Biochemist: We have a minibinder of 89 residues against damage-inducible protein DinB.

Target sequence: MINQSLLPELKHEAASTRKMLERVPFDKWSWKPHEKSMSLGDLATHVADLVNWTAFTIGTDEINWAEFKYNPPVPNSTEDLVAIAQKNEDASIAAMEAASDAQLMQPWTMRNGEAVFFTMPRVAVIRTFAMNHLVHHRGQLSVYLRLLGVPVPGMYGPTADES

Starting design: GFSFDAEKIQELFDDMAAALEAASEAGDSPDGEEKRQELIEAMARFGSKFNSALSEAMMSDDVSEEDAENMLDFFNRFFNVFDYVFIFH

In silico complex, binder last:
Amino acid sequence: MINQSLLPELKHEAASTRKMLERVPFDKWSWKPHEKSMSLGDLATHVADLVNWTAFTIGTDEINWAEFKYNPPVPNSTEDLVAIAQKNEDASIAAMEAASDAQLMQPWTMRNGEAVFFTMPRVAVIRTFAMNHLVHHRGQLSVYLRLLGVPVPGMYGPTADES
Amino acid sequence: GFSFDAEKIQELFDDMAAALEAASEAGDSPDGEEKRQELIEAMARFGSKFNSALSEAMMSDDVSEEDAENMLDFFNRFFNVFDYVFIFH
Repeated sequence: MINQSLLPELKHEAASTRKMLERVPFDKWSWKPHEKSMSLGDLATHVADLVNWTAFTIGTDEINWAEFKYNPPVPNSTEDLVAIAQKNEDASIAAMEAASDAQLMQPWTMRNGEAVFFTMPRVAVIRTFAMNHLVHHRGQLSVYLRLLGVPVPGMYGPTADES
Repeated sequence: GFSFDAEKIQELFDDMAAALEAASEAGDSPDGEEKRQELIEAMARFGSKFNSALSEAMMSDDVSEEDAENMLDFFNRFFNVFDYVFIFH
């Protein structure tokens, strides 16, 4: 069963994400390492939101960015941010637990109107766009926390960076 | 056997990266929307070629470790362009 091989990794990465989000200093929400960079708040919210992409990919056949409006949550505290990540984690674990091999092997499409960016089996989308993408931005977040002098939880390190 | 055309994919990625830079520099200026549309089109050209390679690889028994790693690297780098267009801008 494909989901049996993915569930332990999903649970581990989602829990690691919550632990990092718990460290985000809300009083620094608007802080940026550079004026063209994402703010701490935008990056942290994106990381929390990415936890949901496994559930979204399983529950849909495509995303069409010409119709889909990205409307991220607006956390009002670090506790609220973590609650959002927890809700997303619960949804993604439940979706993966229920997912059949057939569903995970079905094609899923990312497009903008007629412009198709890719079509891949859901399992490939989950491993790349949902999970690897989450780990990438979580790594960026850990660098933000270090720049702010915040202790970083024992994770892969910000530098899954050069591997 | 399958062989990943890394040179062609790199060319398409470089076009996309240049379009990203142009869109970023245009920002909210009068031609910013035009530059973002050009970026979406460059993304579609990359996607079309990459998707063809991915489909061929999935049907092959002999994808080399090097080719698989190159394909994953380009796909992960695509995420940064995607984030700019649809998540953060």

How does it sit on the target?

Structural biologist: All structures and outcomes here are computed, not measured, so real binding may differ. The binder's helix 2 lies along the target's strands, with I40, M43 and A44 against a patch formed by target N112, A115 and F117. Its helix 3 presents a row of phenylalanines to target residues including W65, F117, F118 and F129. Beside that largely nonpolar surface, binder N80 hydrogen-bonds to target H136, and binder D83 to target H133 and H137.

Biochemist: What does D83H do in the binder's helix 3?

Structural biologist: Predicted binding is essentially unchanged. The histidine keeps the hydrogen bond to target H133 and adds one to H46, but only rests against H137. Binder N80 also loses its bond to target H136. This looks like an even trade of polar contacts, and the starting design remains the current lead.

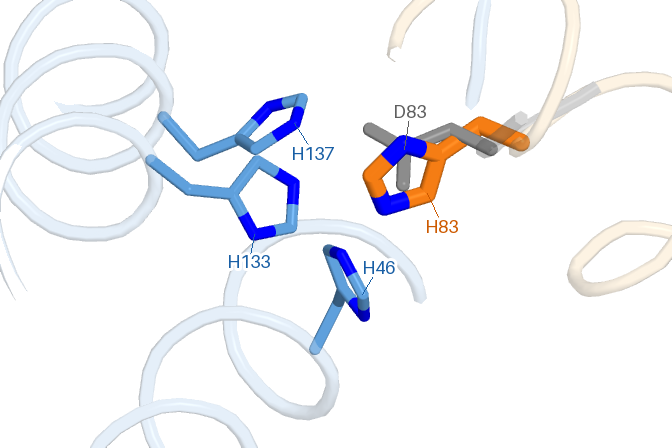
D83H beside target H46, H133 and H137, with the old side chain gray, the new one orange and target residues blue. Only one of the repeated predictions is pictured each time, with dashes for its possible hydrogen bonds; only those that persist from model to model count as bonds in the text.

Biochemist: And I87F, a turn further along?

Structural biologist: It ranks about the same, so I87 stays. The isoleucine touches target H46 and Y70, and the larger ring also reaches W53 and W65. Meanwhile, binder A44 loses contact with target A115. The extra aromatic contact brings no net benefit.

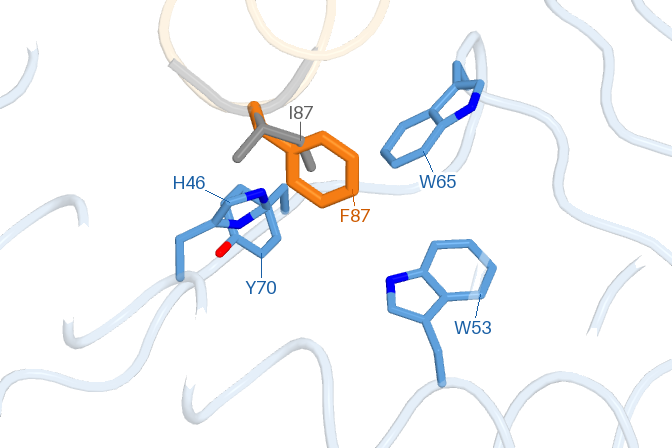
I87F with target H46, W53, W65 and Y70.

Biochemist: What about its neighbor, with F86D?

Structural biologist: That variant ranks lower. Binder F86 nestles against target W65, N112 and F117. With aspartate, the binder cannot be placed reliably, so I can't describe new contacts. A short, charged side chain is probably a poor substitute for a ring between aromatic residues.

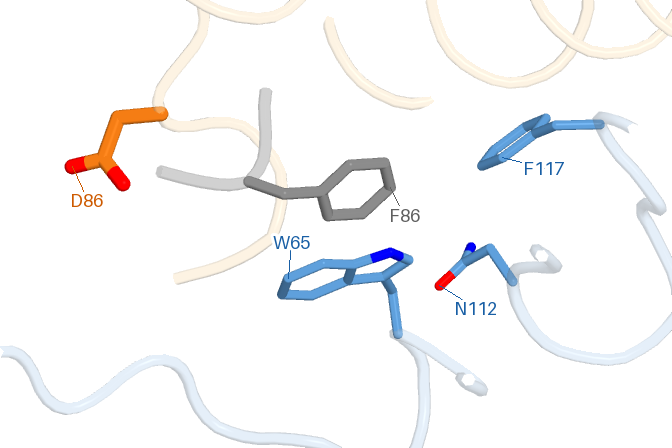
F86D laid onto the earlier design's pose, with target W65, N112 and F117.

Biochemist: How does N51F fare, in helix 2?

Structural biologist: Predicted binding is greatly improved, and this becomes the current lead. The asparagine hydrogen-bonds to the backbone of target T119, whereas the phenylalanine lies against target F118 and M120. Binder S48 also gains a backbone-to-backbone hydrogen bond with target F117.

Nearby contacts rearrange: binder M58 moves from target P121 to A124, binder F75 exchanges target F118 for N132, and binder L54 leaves target M120. My inference is that covering the strand's nonpolar side chains is worth more than the asparagine's bond, for which water can compete.

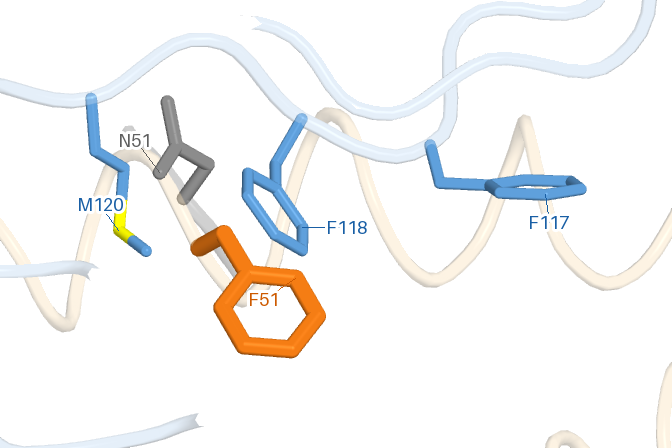
N51F with target F117, F118 and M120, the old binder laid onto the new pose.

Biochemist: With F51 in place, what does F86E give?

Structural biologist: It ranks far lower. Glutamate touches target W65 and Y70 but lacks the ring's contacts with N112 and F117. Binder I87 also comes away from target H46 and Y70, and binder F88 from target M38, although binder F79 gains target N132 and H136. Both acidic swaps at position 86 fare poorly, which suggests the ring helps seat this end of the binder.

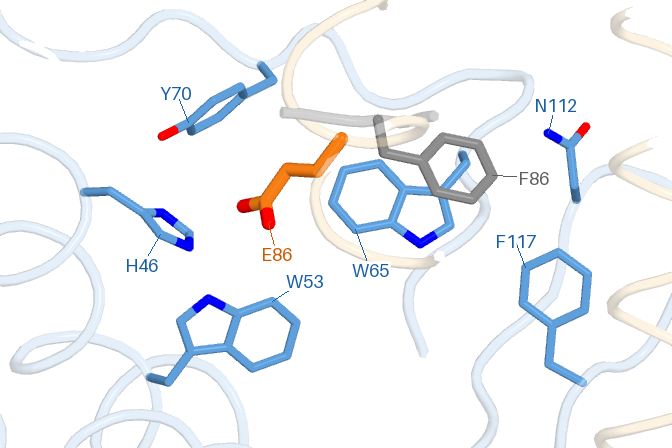
F86E among target H46, W53, W65, Y70, N112 and F117.

Biochemist: What happens with G47Q/L72D?

Structural biologist: Predicted binding is sharply reduced. In helix 2, G47 only grazes target F117, and glutamine makes fuller contact. However, binder A44 loses target A115, and binder F86 loses target N112. Position 72, in helix 3, has no consistent target contact as either residue. Glutamine might crowd a close approach, or aspartate might disturb the binder's own packing, but this variant cannot separate the two.

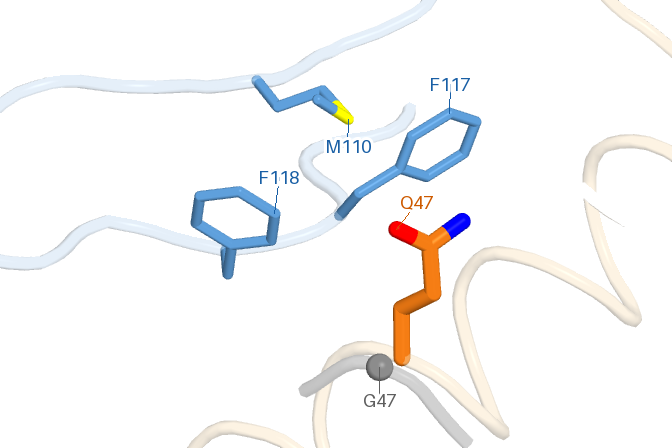
G47Q with target M110, F117 and F118.

Biochemist: And S48F/F88Y?

Structural biologist: The pair ranks lower than the current lead. Position 48, in helix 2, keeps its backbone bond to target F117, with no new contact from the ring. In the binder's terminal loop, F88 rests against target M38, D42 and H46. Tyrosine keeps M38 and H46 and hydrogen-bonds to the D42 backbone. These contacts don't explain the drop, and neither swap can be singled out.

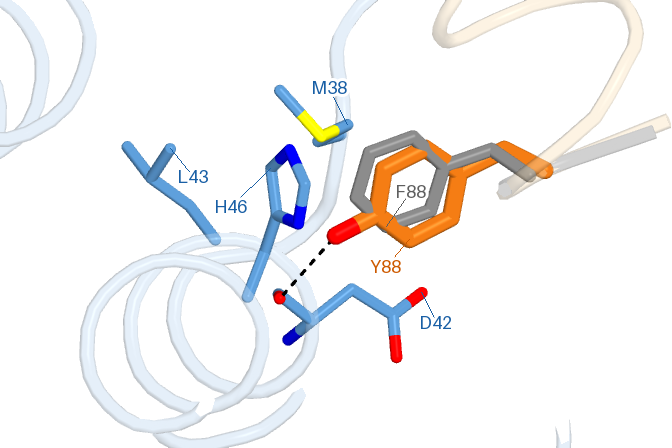
F88Y with target M38, D42, L43 and H46.

Biochemist: How about M59F/N76S?

Structural biologist: The ranking hardly moves, so neither swap is kept. M59, in helix 2, makes no lasting target contact, while phenylalanine reaches target M105 and P121. In helix 3, shortening N76 to serine leaves only a glancing contact with target H136, and binder F79 picks up target N132 and H136. Gains and losses may cancel, or both may matter little.

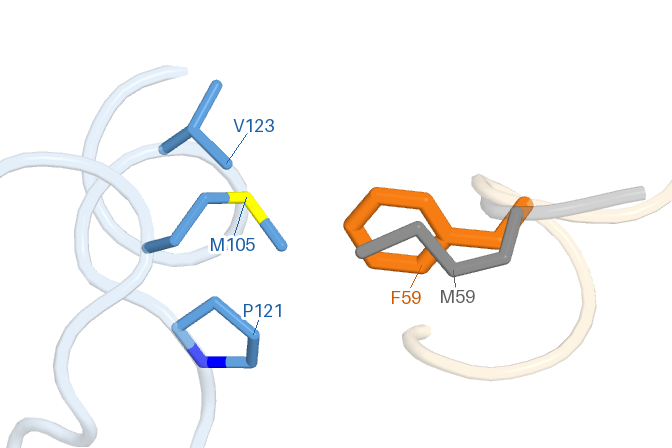
M59F with target M105, P121 and V123.

Biochemist: What comes of S48M/N76D?

Structural biologist: Predicted binding stays about level, and the current lead stands. Methionine adds side-chain contact with target V116 and F117 while preserving the backbone bond, which needs no particular side-chain atom. Aspartate leans on target H136 much as the similarly sized asparagine does.

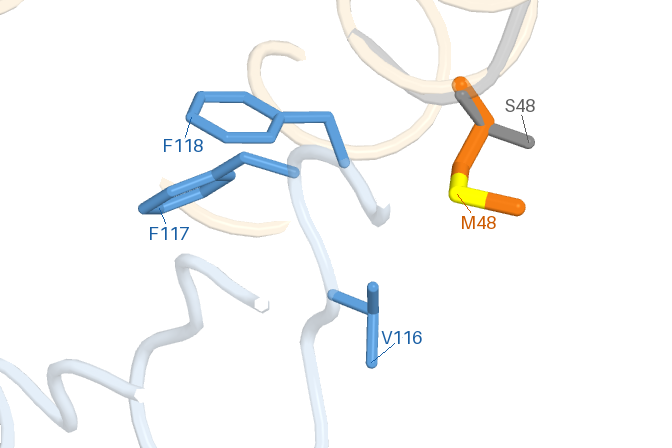
S48M with target V116, F117 and F118.

Biochemist: What does F75V do, in helix 3?

Structural biologist: It ranks higher and becomes the current lead. The phenylalanine presses against target T128 and N132, which valine only brushes. The gains appear among its neighbors: binder N76 hydrogen-bonds to target N132, binder F78 meets target F117, and binder F79 meets target F118. With F51 already present, a smaller residue here may let the rest of the helix settle better.

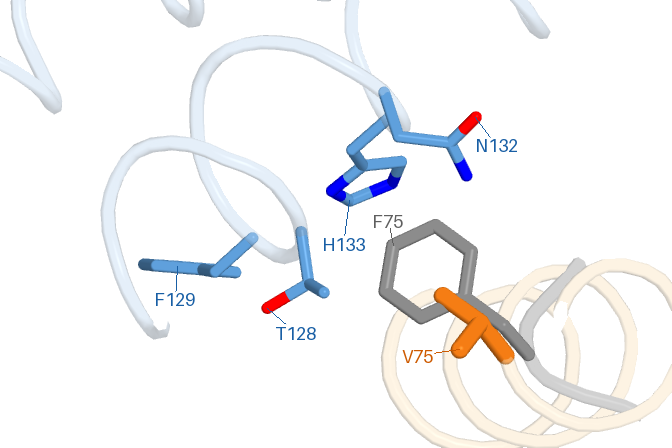
F75V with target T128, F129, N132 and H133.

Biochemist: On that N51F/F75V background, what about S48Q?

Structural biologist: Predicted binding is effectively unchanged, so serine stays. Glutamine retains the backbone bond to target F117, and it also touches target V116 and hydrogen-bonds to its backbone. Ordering a flexible side chain and removing its water may cost about what those contacts return.

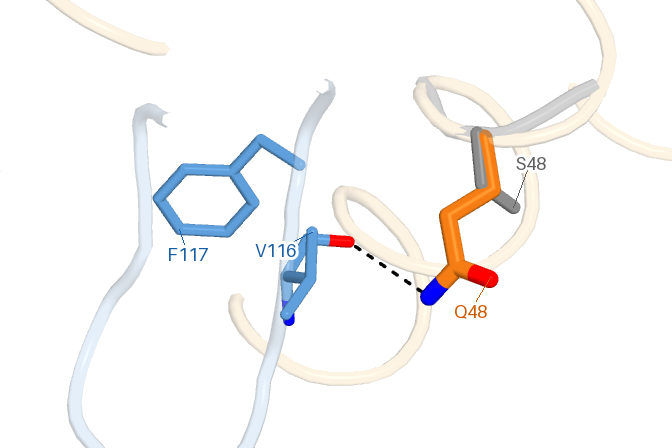
S48Q with target V116 and F117.

Biochemist: And S48Q/N80D together?

Structural biologist: This variant ranks higher, and both swaps join the current lead. Q48 makes the contacts I just described. In helix 3, N80 only skims target H136 and H137 in the preceding lead, whereas aspartate hydrogen-bonds to H136. A carboxylate is a good acceptor for a histidine's NH group, which could explain the gain. Since S48Q alone is neutral, the comparison points to N80D, though it doesn't show whether N80D needs Q48 alongside it.

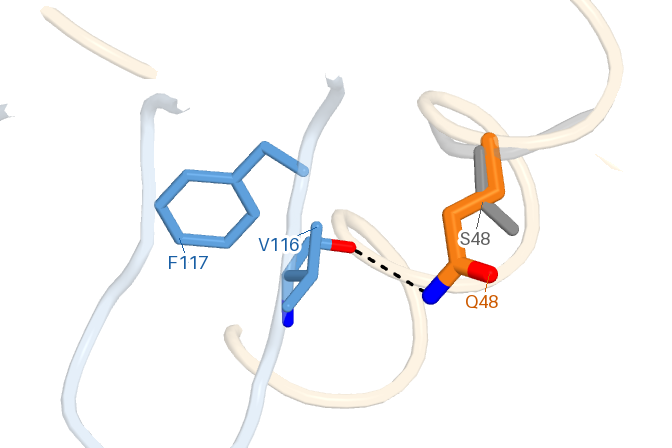
The S48Q swap of S48Q/N80D, with target V116 and F117.

Biochemist: Back in helix 2, how does M43G fare?

Structural biologist: Predicted binding is greatly reduced. Methionine lies against target F117, which glycine scarcely reaches. Binder I40 loses F117 too, while binder V75 and F79 lose target T128 and M110, respectively. New contacts, from binder F51 and F78 to target F129 and from binder F79 to target N132, don't compensate. The likely cost is uncovering F117, and glycine may also destabilize the helix.

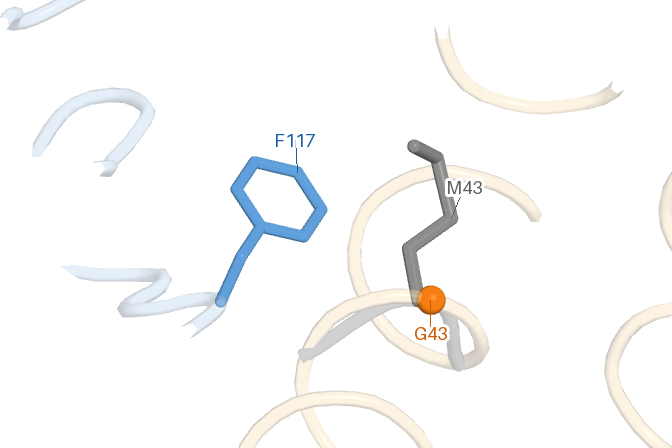
M43G beside target F117.

Biochemist: What about A44M, next door?

Structural biologist: It ranks far below the current lead. Alanine fits against target A115 and F117, and methionine adds V116. Yet binder I40 loses target N112 and F117, and binder Q48 no longer nestles against target V116. Binder F51 and F78 do gain target F129, and binder N76 gains a backbone hydrogen bond to target H136. I suspect the long side chain pushes this part of helix 2 out of position.

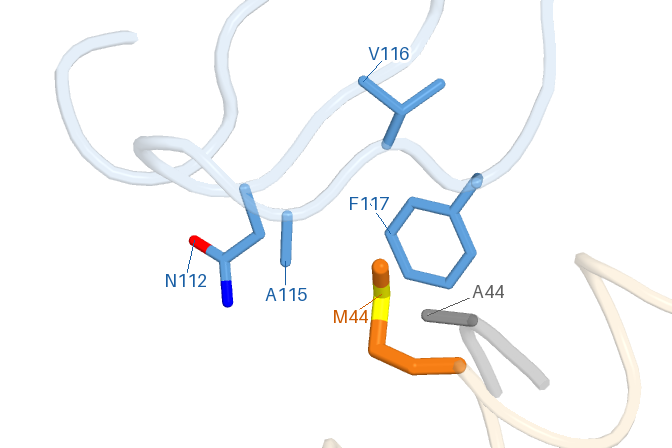
A44M with target N112, A115, V116 and F117.

Biochemist: And A44S?

Structural biologist: That ranks about level, so alanine stays. Serine keeps the contact with target A115 and trades the one with F117 for a hydrogen bond to the V116 backbone. Elsewhere, binder F82 loses target H133. Taken with A44M, this suggests that small size matters more than polarity here.

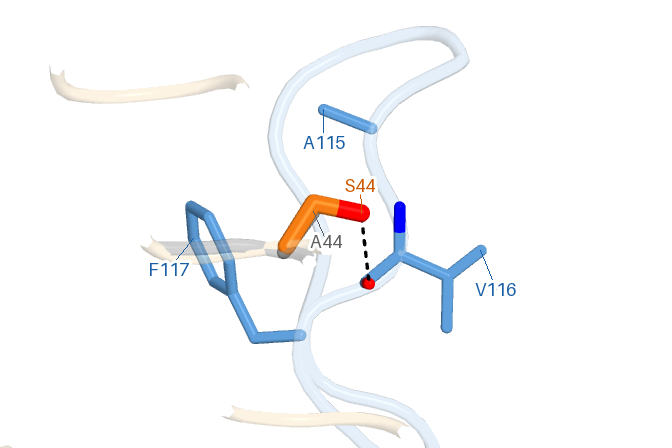
A44S with target A115, V116 and F117.

Biochemist: Which design ranks highest overall?

Structural biologist: The one carrying S48Q/N51F/F75V/N80D. It ranks far higher than the start, and its interface is predicted with confidence.

Final design: GFSFDAEKIQELFDDMAAALEAASEAGDSPDGEEKRQELIEAMARFGQKFFSALSEAMMSDDVSEEDAENMLDFVNRFFDVFDYVFIFH

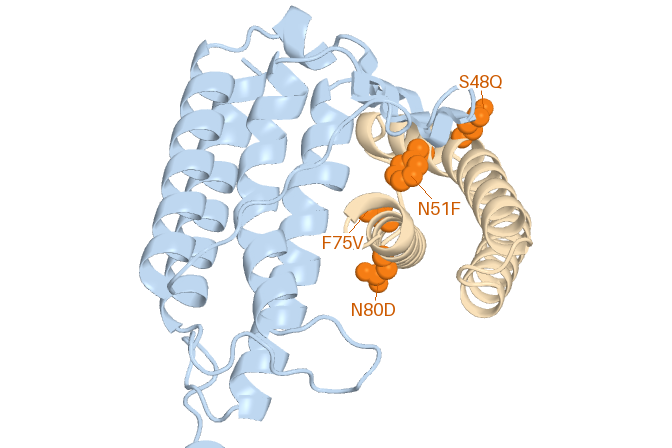
The whole final complex, with the target pale blue, the binder pale orange and the side chains of S48Q/N51F/F75V/N80D as orange spheres.

Biochemist: So what does this target want from a binder?

Structural biologist: The predictions favor nonpolar cover for the target's strands. In binder helix 2, that means I40 and M43 against target F117, a small residue at 44, and phenylalanine at 51 against target F118 and M120. Binder position 48 bonds through its backbone and accepts serine or glutamine about equally.

In helix 3, they favor the smaller valine at 75 and retain the rings of F78, F79, F82 and F86 across target W65, M110, F117, F118 and F129. Polar partners suit the histidine cluster, with binder D80 bonding to target H136 and binder D83 to target H46, H133 and H137, although histidine at 83 does about as well in the starting design. Binder I87 and F88 complete the interface around target H46.

The swaps to avoid are an acid at binder position 86, glycine at 43 and a long side chain such as methionine at 44, along with the pairs G47Q/L72D and S48F/F88Y. Extra contact at one position often brings no predicted gain, so judge each swap also by how its neighbors sit afterward.